# Mutating an antibody Fv against a Nosema bombycis small nuclear ribonucleoprotein

The surface that the antibody covered on its target, a small nuclear ribonucleoprotein from Nosema bombycis, consisted of strands, a loop bearing a glycine and a phenylalanine, and the nearby amino terminus. All structures and binding effects described here were computed, and none was measured.

Target sequence: MKLSDIPNVENFLDKKVKIEITGGTVFIGTLKGYDGFVNVVLQNVTKPLYTDSQVVIKGKEIKSLDLIE

Starting Fv: VH: QVQLKQSGPGLVQPGGSLSITCTVSGFSLSGHNVHWVRQSPGKGLEWLGVIWFFGSSDYNTPFTSRLSINKDNSKSQVFFKMNSLQSNDTAIYYCARLGSPKSRYLLYWGQGTLVTVSA VL: DIQMTQSPVILSVSPGERVSFSCRASQSVSNYLHWYQQRTNGSPRLLIKYASTLESGIPSRFSGSGSGTDFTLSINSVESEDIADYYCQQSDDVPFTFGAGTKLELK

In silico complex, binder last:
Amino acid sequence: MKLSDIPNVENFLDKKVKIEITGGTVFIGTLKGYDGFVNVVLQNVTKPLYTDSQVVIKGKEIKSLDLIE
Amino acid sequence: QVQLKQSGPGLVQPGGSLSITCTVSGFSLSGHNVHWVRQSPGKGLEWLGVIWFFGSSDYNTPFTSRLSINKDNSKSQVFFKMNSLQSNDTAIYYCARLGSPKSRYLLYWGQGTLVTVSA
Amino acid sequence: DIQMTQSPVILSVSPGERVSFSCRASQSVSNYLHWYQQRTNGSPRLLIKYASTLESGIPSRFSGSGSGTDFTLSINSVESEDIADYYCQQSDDVPFTFGAGTKLELK
């Protein structure tokens, strides 16, 4: 995923997001940081269950990144 | 003022190891990726790897078995280590930073470290 | 890996002339193409970012154009301080890759 694919990502900081990666796994957590390669840091991850409270996801693996309420 | 300062030149024997410290100022390593690039007569400018803001590293394929990049955020230092050097590893080694955390262009470069591999 | 091909190897021009540097990528890099100047004994210096955006502090005689696979750096009136090597570099994906460079020299 490229940063141009999600032009509003700065507005997602500190908000709950849903990220689907290659292979179909879905992460739900609070977006705490990202870079120009769409590497992201999530905190308070609630999906998948039994996941570390902070997760790093590489932008290359991201299929979708969506704001959720 | 963003600055990247590299440890001084090295002479390495064939099969030896190279260690370079890149000391940064004017920014936090916890928020920025740091890239490593070398310049040699044989291959020109060559990207070696990156240490990501979250602390993991990625390496160019030819170097995965012999290159290690680590950092200490509290000391503002990035540590570059490469093993098993040969004569074609003679080059100027650079650490470099992108223009901003979200940009994709290398803007700030260290002064370079000349590494000579000789018998 | 994305291959970057620069041409020509050497450009020889007189002061005041316009000069163009060519860079081609083996696959589309969108606008993730950057140009660097390197003088003797110097570190690379960013001139143009994202194919066409002039970096702050770079003289306006420098310009860049192109997208996808074909890119051009231009100097509209060469000055003696422009004697250097010029490199293109893509950042569409890691590993970043550089062209072999074009040497600019004055007649």
């Amino acid at each position: 995923m490229k940063l141009s694919d999600i032009p509003n990502v700065e507005n997602f900081l500190d908000k709950k997001v849903k990220i689907e990666i290659t292979g179909g796994t879905v992460f739900i957590g609070t977006l705490k940081g990202y870079d120009g390669f769409v590497n992201v840091v999530l905190q308070n991850v609630t999906k998948p269950l039994y996941t570390d409270s902070q997760v790093v996801i590489k932008g290359k693996e991201i299929k979708s990144l969506d704001l959720i309420e | 003022q963003v600055q990247l300062k590299q440890s001084g030149p090295g002479l390495v024997q064939p099969g030896g190891s190279l260690s370079i410290t890149c000391t940064v100022s004017g920014f936090s390593l916890s928020g920025h990726n740091v890239h490593w690039v070398r310049q040699s007569p044989g291959k020109g400018l060559e990207w070696l790897g990156v240490i990501w803001f979250f602390g993991s590293s990625d390496y160019n394929t030819p170097f995965t078995s012999r290159l290690s990049i680590n950092k200490d955020n509290s000391k503002s230092q990035v540590f570059f280590k490469m093993n098993s050097l040969q004569s074609n590893d003679t080059a100027i080694y650079y650490c470099a930073r992108l223009g901003s955390p979200k940009s994709r262009y290398l803007l700030y470069w260290g002064q370079g470290t000349l590494v000579t591999v000789s018998a | 890996d994305i291959q970057m091909t620069q041409s020509p190897v050497i450009l020889s021009v007189s002061p005041g002339e316009r000069v163009s540097f060519s860079c081609r990528a083996s696959q589309s890099v969108s606008n993730y193409l950057h140009w660097y100047q390197q003088r003797t004994n110097g570190s690379p210096r960013l001139l143009i970012k994202y194919a066409s955006t002039l970096e702050s502090g770079i003289p306006s005689r420098f310009s860049g154009s192109g997208s996808g696979t074909d890119f051009t750096l231009s100097i509209n009136s060469v000055e003696s301080e422009d004697i250097a090597d010029y490199y293109c570099q893509q950042s569409d994906d890691v590993p970043f890759t550089f062209g072999a460079g074009t040497k600019l020299e004055l007649k």

Residues are numbered sequentially along each chain, without an antibody numbering scheme. At the start, target F37 lay against heavy-chain W52 and R104 and light-chain F96. Heavy-chain F53 and F54 covered the strands, while heavy-chain D58, heavy-chain K102 and light-chain D92 formed salt bridges with target K58, E10 and K2, respectively. Each candidate was built from and compared with the reference, the best design up to that point, and its mutations were carried forward only if it became the new reference.

1. After light-chain F96->S, the binder showed a large loss in predicted affinity relative to the reference. This CDR-L3 phenylalanine had rested against target F37, and with serine the complex could not be modelled reliably. A small polar side chain probably could not replace the contact between the aromatic rings.

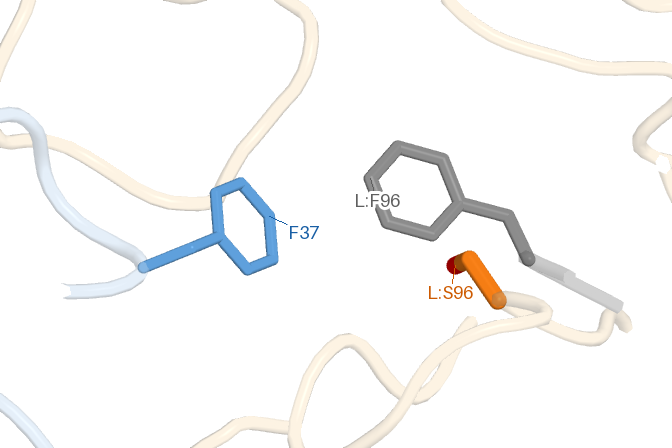
Light-chain F96->S beside target F37, with the old side chain in gray, the new one in orange and the target in blue. Only one of the repeated predictions is pictured each time, with dashes for its possible hydrogen bonds; the description keeps to bonds found in a majority of the models.

2. The predicted outcome of heavy-chain S103->P for engagement of the target was a large loss. The CDR-H3 serine had only grazed target G36, yet the candidate had no dependable binding orientation. Proline restricts the backbone and may have distorted the loop, whose P101 and R104 had both hydrogen-bonded to target G36.

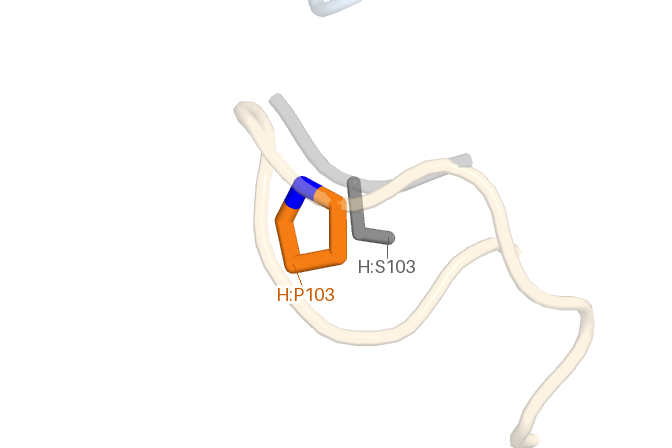
Heavy-chain S103->P, with no target residue near enough to be drawn.

3. Following light-chain S91->I and F96->R, predicted affinity decreased sharply. In CDR-L3, S91 had brushed target F37 and F96 had lain against it; afterwards, the binder could not be placed with confidence. Losing the aromatic ring again was a plausible cause, although the bulkier isoleucine may have contributed.

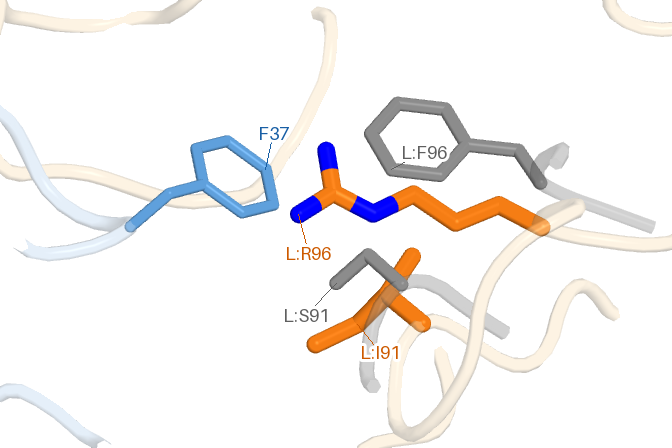
Light-chain S91->I and F96->R near target F37, with the candidate laid onto the earlier design's pose.

4. Heavy-chain F54->W made predicted binding little different, and the reference stood. The CDR-H2 phenylalanine had touched target N39 and V56, and tryptophan also reached V41 and K58. Elsewhere, heavy-chain K102 met target L3, but light-chain D92 lost its salt bridge to target K2. The site apparently had room for a larger ring without rewarding it.

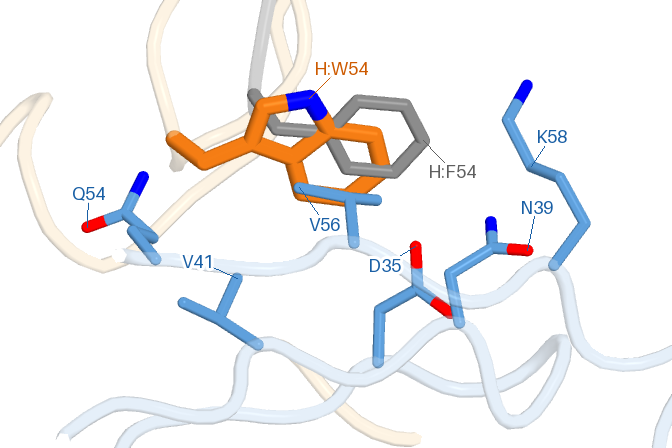
Heavy-chain F54->W among target N39, V41, V56 and K58.

5. After heavy-chain F53->L, the binder showed a loss in predicted affinity. The CDR-H2 ring had spanned target Y34, D35 and V41, whereas leucine held no consistent contact. Leucine is also hydrophobic, so the reach and flat face of the ring were probably what suited these strands.

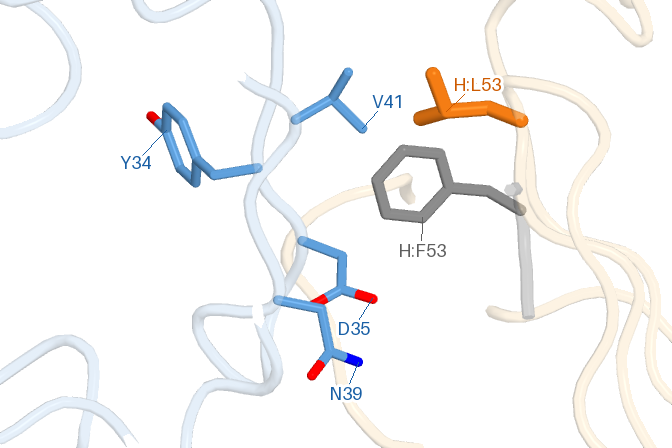
Heavy-chain F53->L beside target Y34, D35, N39 and V41.

6. The predicted outcome of heavy-chain R104->Y with light-chain S28->D was an improvement, and this candidate became the reference. In CDR-H3, tyrosine kept arginine's hydrogen bond to the target G36 backbone but lay against L3 and G36 instead of F37. Light-chain D28, in CDR-L1, just reached target K2, where serine had made no lasting contact. Heavy-chain D58 gained a salt bridge to target K60, heavy-chain L98 met target F37, and heavy-chain F53 traded target Y34 for N39. Both mutations made the binder less positive, which may have suited the neighbourhood of target K2, but this candidate did not separate their effects.

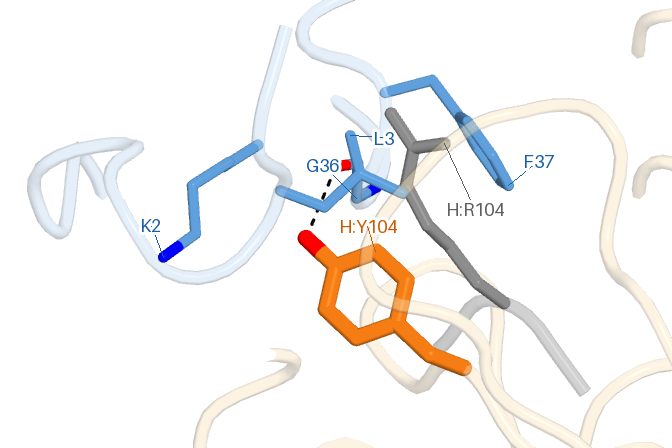
Heavy-chain R104->Y among target K2, L3, G36 and F37.

7. Following heavy-chain S56->Q and light-chain Y32->H, predicted affinity fell far below that of the new reference. The CDR-H2 glutamine met target K58 more fully than serine had, while the CDR-L1 histidine touched target K2 in place of tyrosine's L3 and S4. Heavy-chain Y104 replaced L98 against target F37. These exchanges did not clearly explain so large a loss.

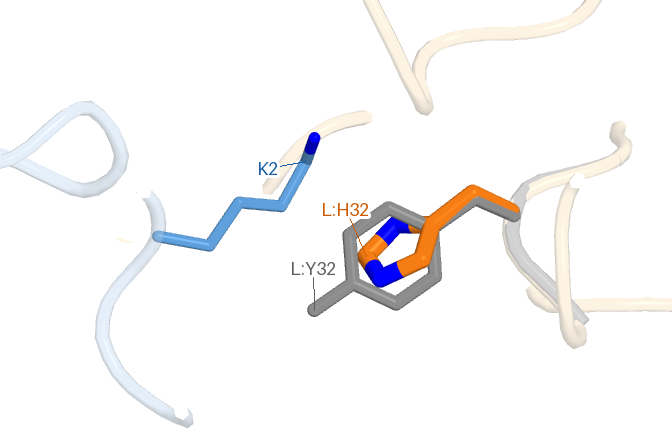
Light-chain Y32->H beside target K2, with the old binder laid onto the new pose.

8. Heavy-chain K102->R with light-chain S30->G made predicted binding much weaker. The CDR-H3 arginine touched target L3 and hydrogen-bonded to Y34, but lacked lysine's salt bridge to E10 and contact with D35. Glycine removed a faint CDR-L1 contact with target S4. Heavy-chain W52, F53 and F54 lost target F37, N39 and K58, respectively, suggesting that one or both mutations had shifted the wider interface.

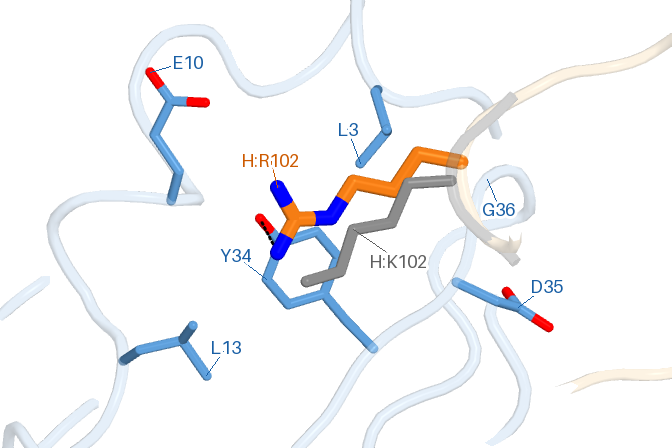
Heavy-chain K102->R among target L3, E10, Y34 and D35.

9. After heavy-chain H35->A, the binder showed a large loss in predicted affinity. The CDR-H1 histidine had only skimmed target F37, but with alanine no trustworthy complex emerged. So slight a contact hardly explained the result; the histidine may have supported the binder side chains around it.

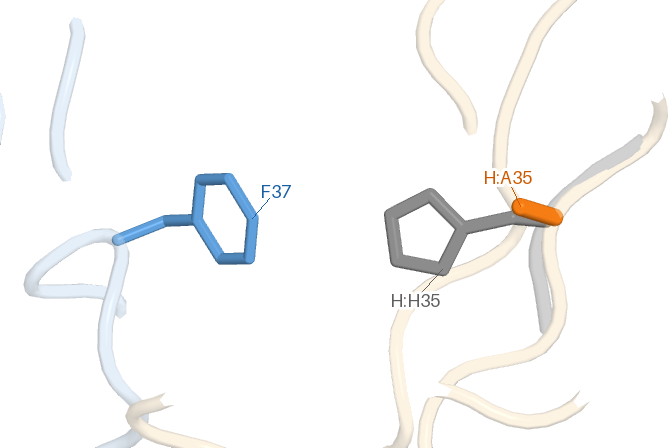
Heavy-chain H35->A near target F37, with the candidate laid onto the earlier design's pose.

10. The predicted outcome of heavy-chain Y104->W with light-chain D92->F was a large loss. In the reference, the tyrosine had covered target L3 and G36, and the CDR-L3 aspartate had paired with target K2 and hydrogen-bonded to L3 and S4. The candidate's placement was uncertain. Added bulk may have crowded the target's amino terminus, though neither mutation could be blamed individually.

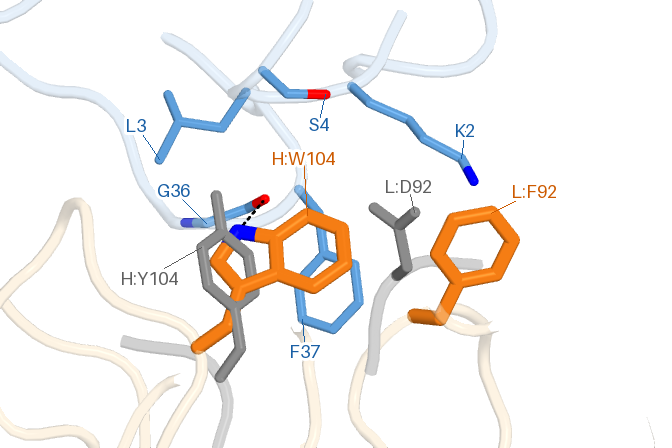
Heavy-chain Y104->W and light-chain D92->F among target K2, L3, S4, G36 and F37.

11. Following heavy-chain D58->A, predicted affinity decreased steeply. The CDR-H2 aspartate had formed a salt bridge with target K60, whereas alanine made no stable contact, and heavy-chain L98 also parted from target F37. A negative charge facing the target's lysines probably helped anchor this side of the interface.

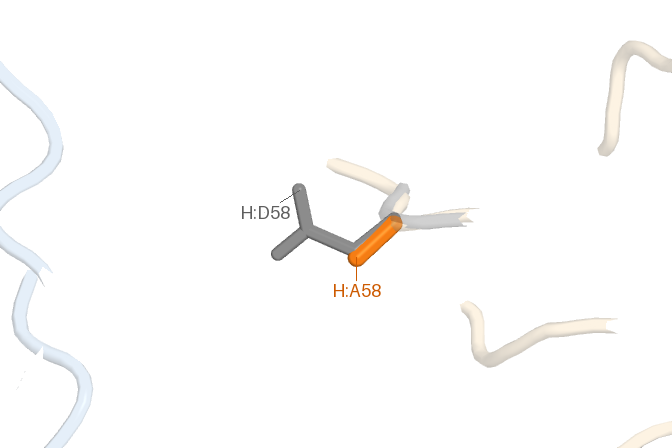
Heavy-chain D58->A, with the old binder laid onto the new pose and no target residue near enough to be drawn.

12. Heavy-chain F54->K made predicted binding much weaker. Phenylalanine had lain across target N39, V56 and K58, and with lysine no well-defined complex was obtained. A flexible, positively charged side chain was presumably a poor partner for the target's valine and lysine.

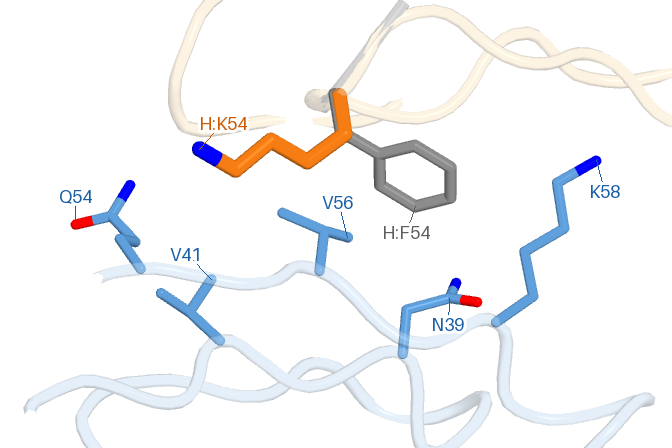
Heavy-chain F54->K near target N39, V56 and K58, with the candidate laid onto the earlier design's pose.

13. After heavy-chain F54->Y, the binder showed a loss in predicted affinity. Tyrosine retained target N39 and V56 but not K58, and among other shifts, heavy-chain D58 and L98 lost target K60 and F37, respectively. Because the larger tryptophan had been tolerated in the starting design, the polar hydroxyl was a likelier cause than size.

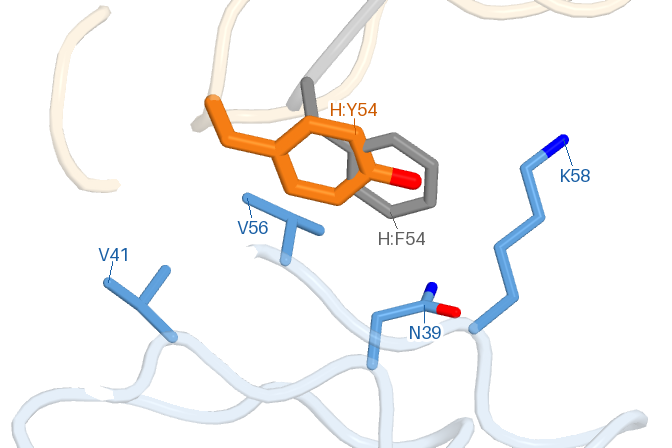
Heavy-chain F54->Y beside target N39, V41, V56 and K58.

14. The predicted outcome of light-chain D92->P was an improvement, and this candidate became the reference. Proline gave up aspartate's salt bridge to target K2 and its hydrogen bonds to L3 and S4, while staying against K2 and reaching F37. Polar contacts must repay the cost of shedding water, so a nonpolar contact and a stiffer CDR-L3 may have been worth more.

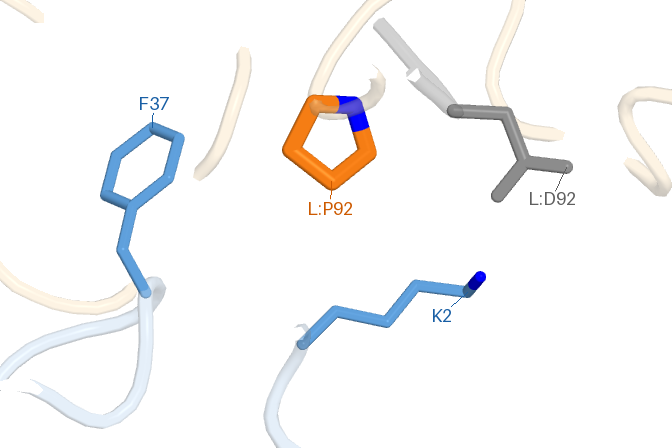
Light-chain D92->P beside target K2 and F37, with the old binder laid onto the new pose.

15. Following heavy-chain F53->L in the new reference, predicted affinity decreased greatly. The ring had covered target D35, N39 and V41, and leucine again failed to hold a contact. Heavy-chain Y104 reached target F37, but this evidently did not compensate for the uncovered strands.

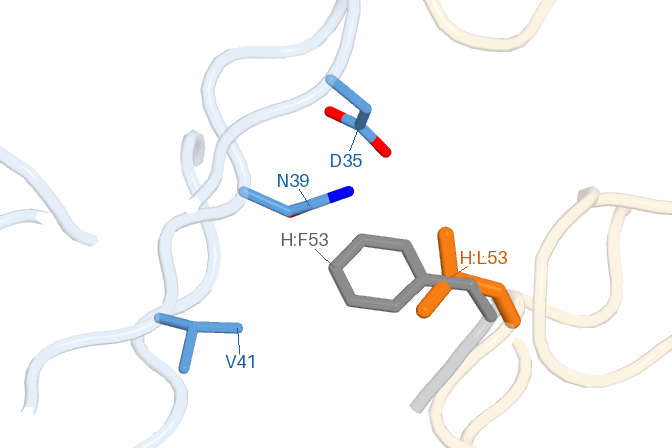
Heavy-chain F53->L beside target D35, N39 and V41.

16. Heavy-chain N33->H with light-chain Y32->A made predicted binding weaker. The CDR-H1 histidine preserved asparagine's hydrogen bond to target D35 and added contact with F37, but alanine lost tyrosine's contact with target K2. Heavy-chain F53 also withdrew from target D35 and N39. Either the missing tyrosine ring or crowding by histidine could have been responsible.

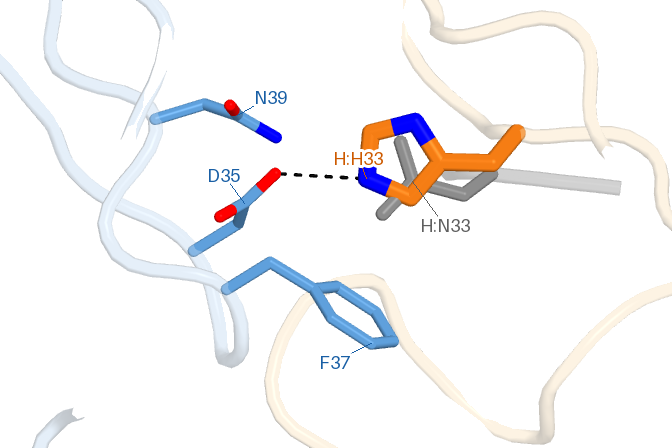
Heavy-chain N33->H among target D35, F37 and N39.

17. After heavy-chain Y104->R and light-chain V94->P, the binder showed a large loss in predicted affinity. Arginine kept the hydrogen bond to target G36 but lost tyrosine's packing against K2 and G36 and its bond to the L3 backbone. Heavy-chain D58 also lost target K60. Both new residues touched target F37, which the CDR-L3 valine had not, so added contact there was apparently not enough.

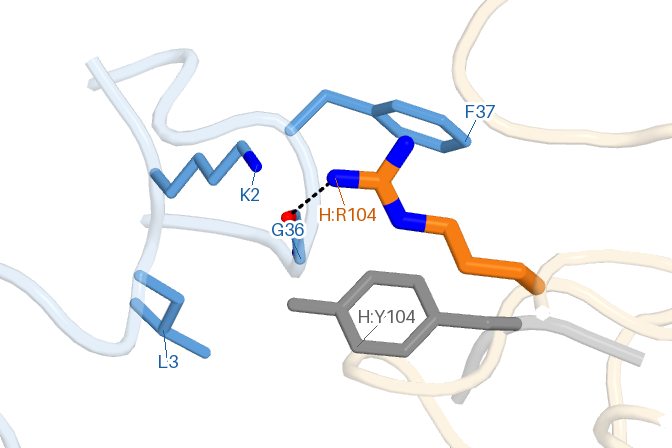
Heavy-chain Y104->R among target K2, L3, G36 and F37.

18. The predicted outcome of heavy-chain Y104->R alone was a large loss. Tyrosine had linked target K2 and L3 to G36, and with arginine the bound arrangement was unresolved. This reversion isolated the value of tyrosine in this reference, where its ring and hydroxyl probably suited the exposed backbone better than a positive charge near target K2.

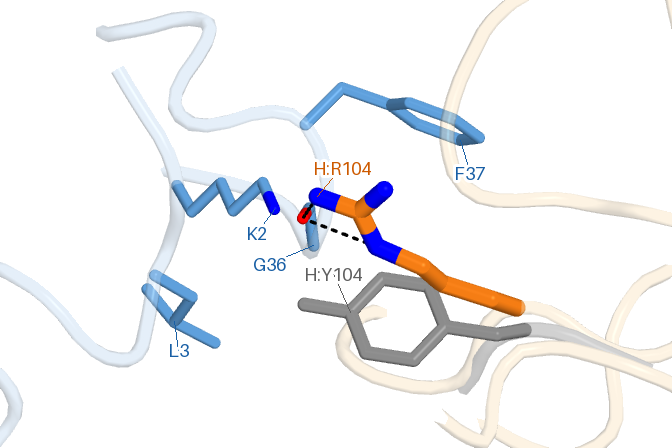
Heavy-chain Y104->R beside target K2, L3, G36 and F37.

The best design overall was candidate 14, which carried heavy-chain R104->Y and light-chain S28->D and D92->P. It was predicted to bind far better than the starting Fv, and its interface was modelled with confidence.

Final Fv: VH: QVQLKQSGPGLVQPGGSLSITCTVSGFSLSGHNVHWVRQSPGKGLEWLGVIWFFGSSDYNTPFTSRLSINKDNSKSQVFFKMNSLQSNDTAIYYCARLGSPKSYYLLYWGQGTLVTVSA VL: DIQMTQSPVILSVSPGERVSFSCRASQDVSNYLHWYQQRTNGSPRLLIKYASTLESGIPSRFSGSGSGTDFTLSINSVESEDIADYYCQQSPDVPFTFGAGTKLELK

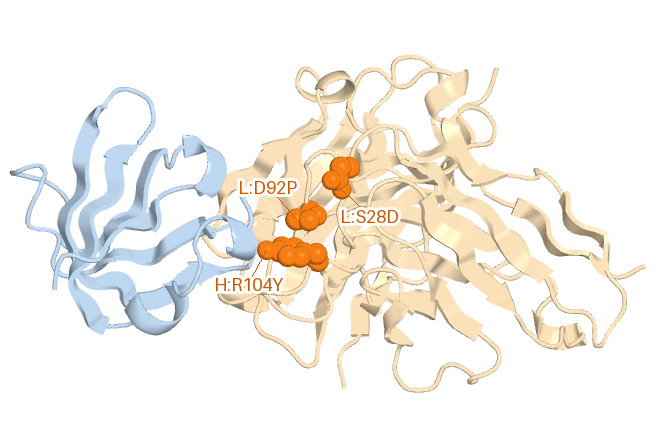
The whole final complex, with the target in pale blue, the binder in pale orange and the side chains that differ from the start as orange spheres.

The predictions favored a binder that enclosed target F37 in nonpolar side chains: heavy-chain W52 and L98, and light-chain P92 and F96. Over the strands, they favored phenylalanine at heavy-chain 53 and an aromatic ring without a hydroxyl at heavy-chain 54. They also favored aspartate at heavy-chain 58, facing target K58 and K60, and tyrosine at heavy-chain 104, bonded to the backbone of target L3 and G36. Hydrogen bonds from heavy-chain N33 to target D35 and from heavy-chain P101 to target G36 persisted, but their separate worth, like that of light-chain D28, was not established.

In the heavy chain, the predictions argued against leucine at 53, lysine or tyrosine at 54, loss of the acid at 58 and a return to arginine at 104; in the light chain, they argued against a polar replacement for F96. They also favored keeping heavy-chain H35 and S103, which scarcely met the target but may have held the binding loops in shape.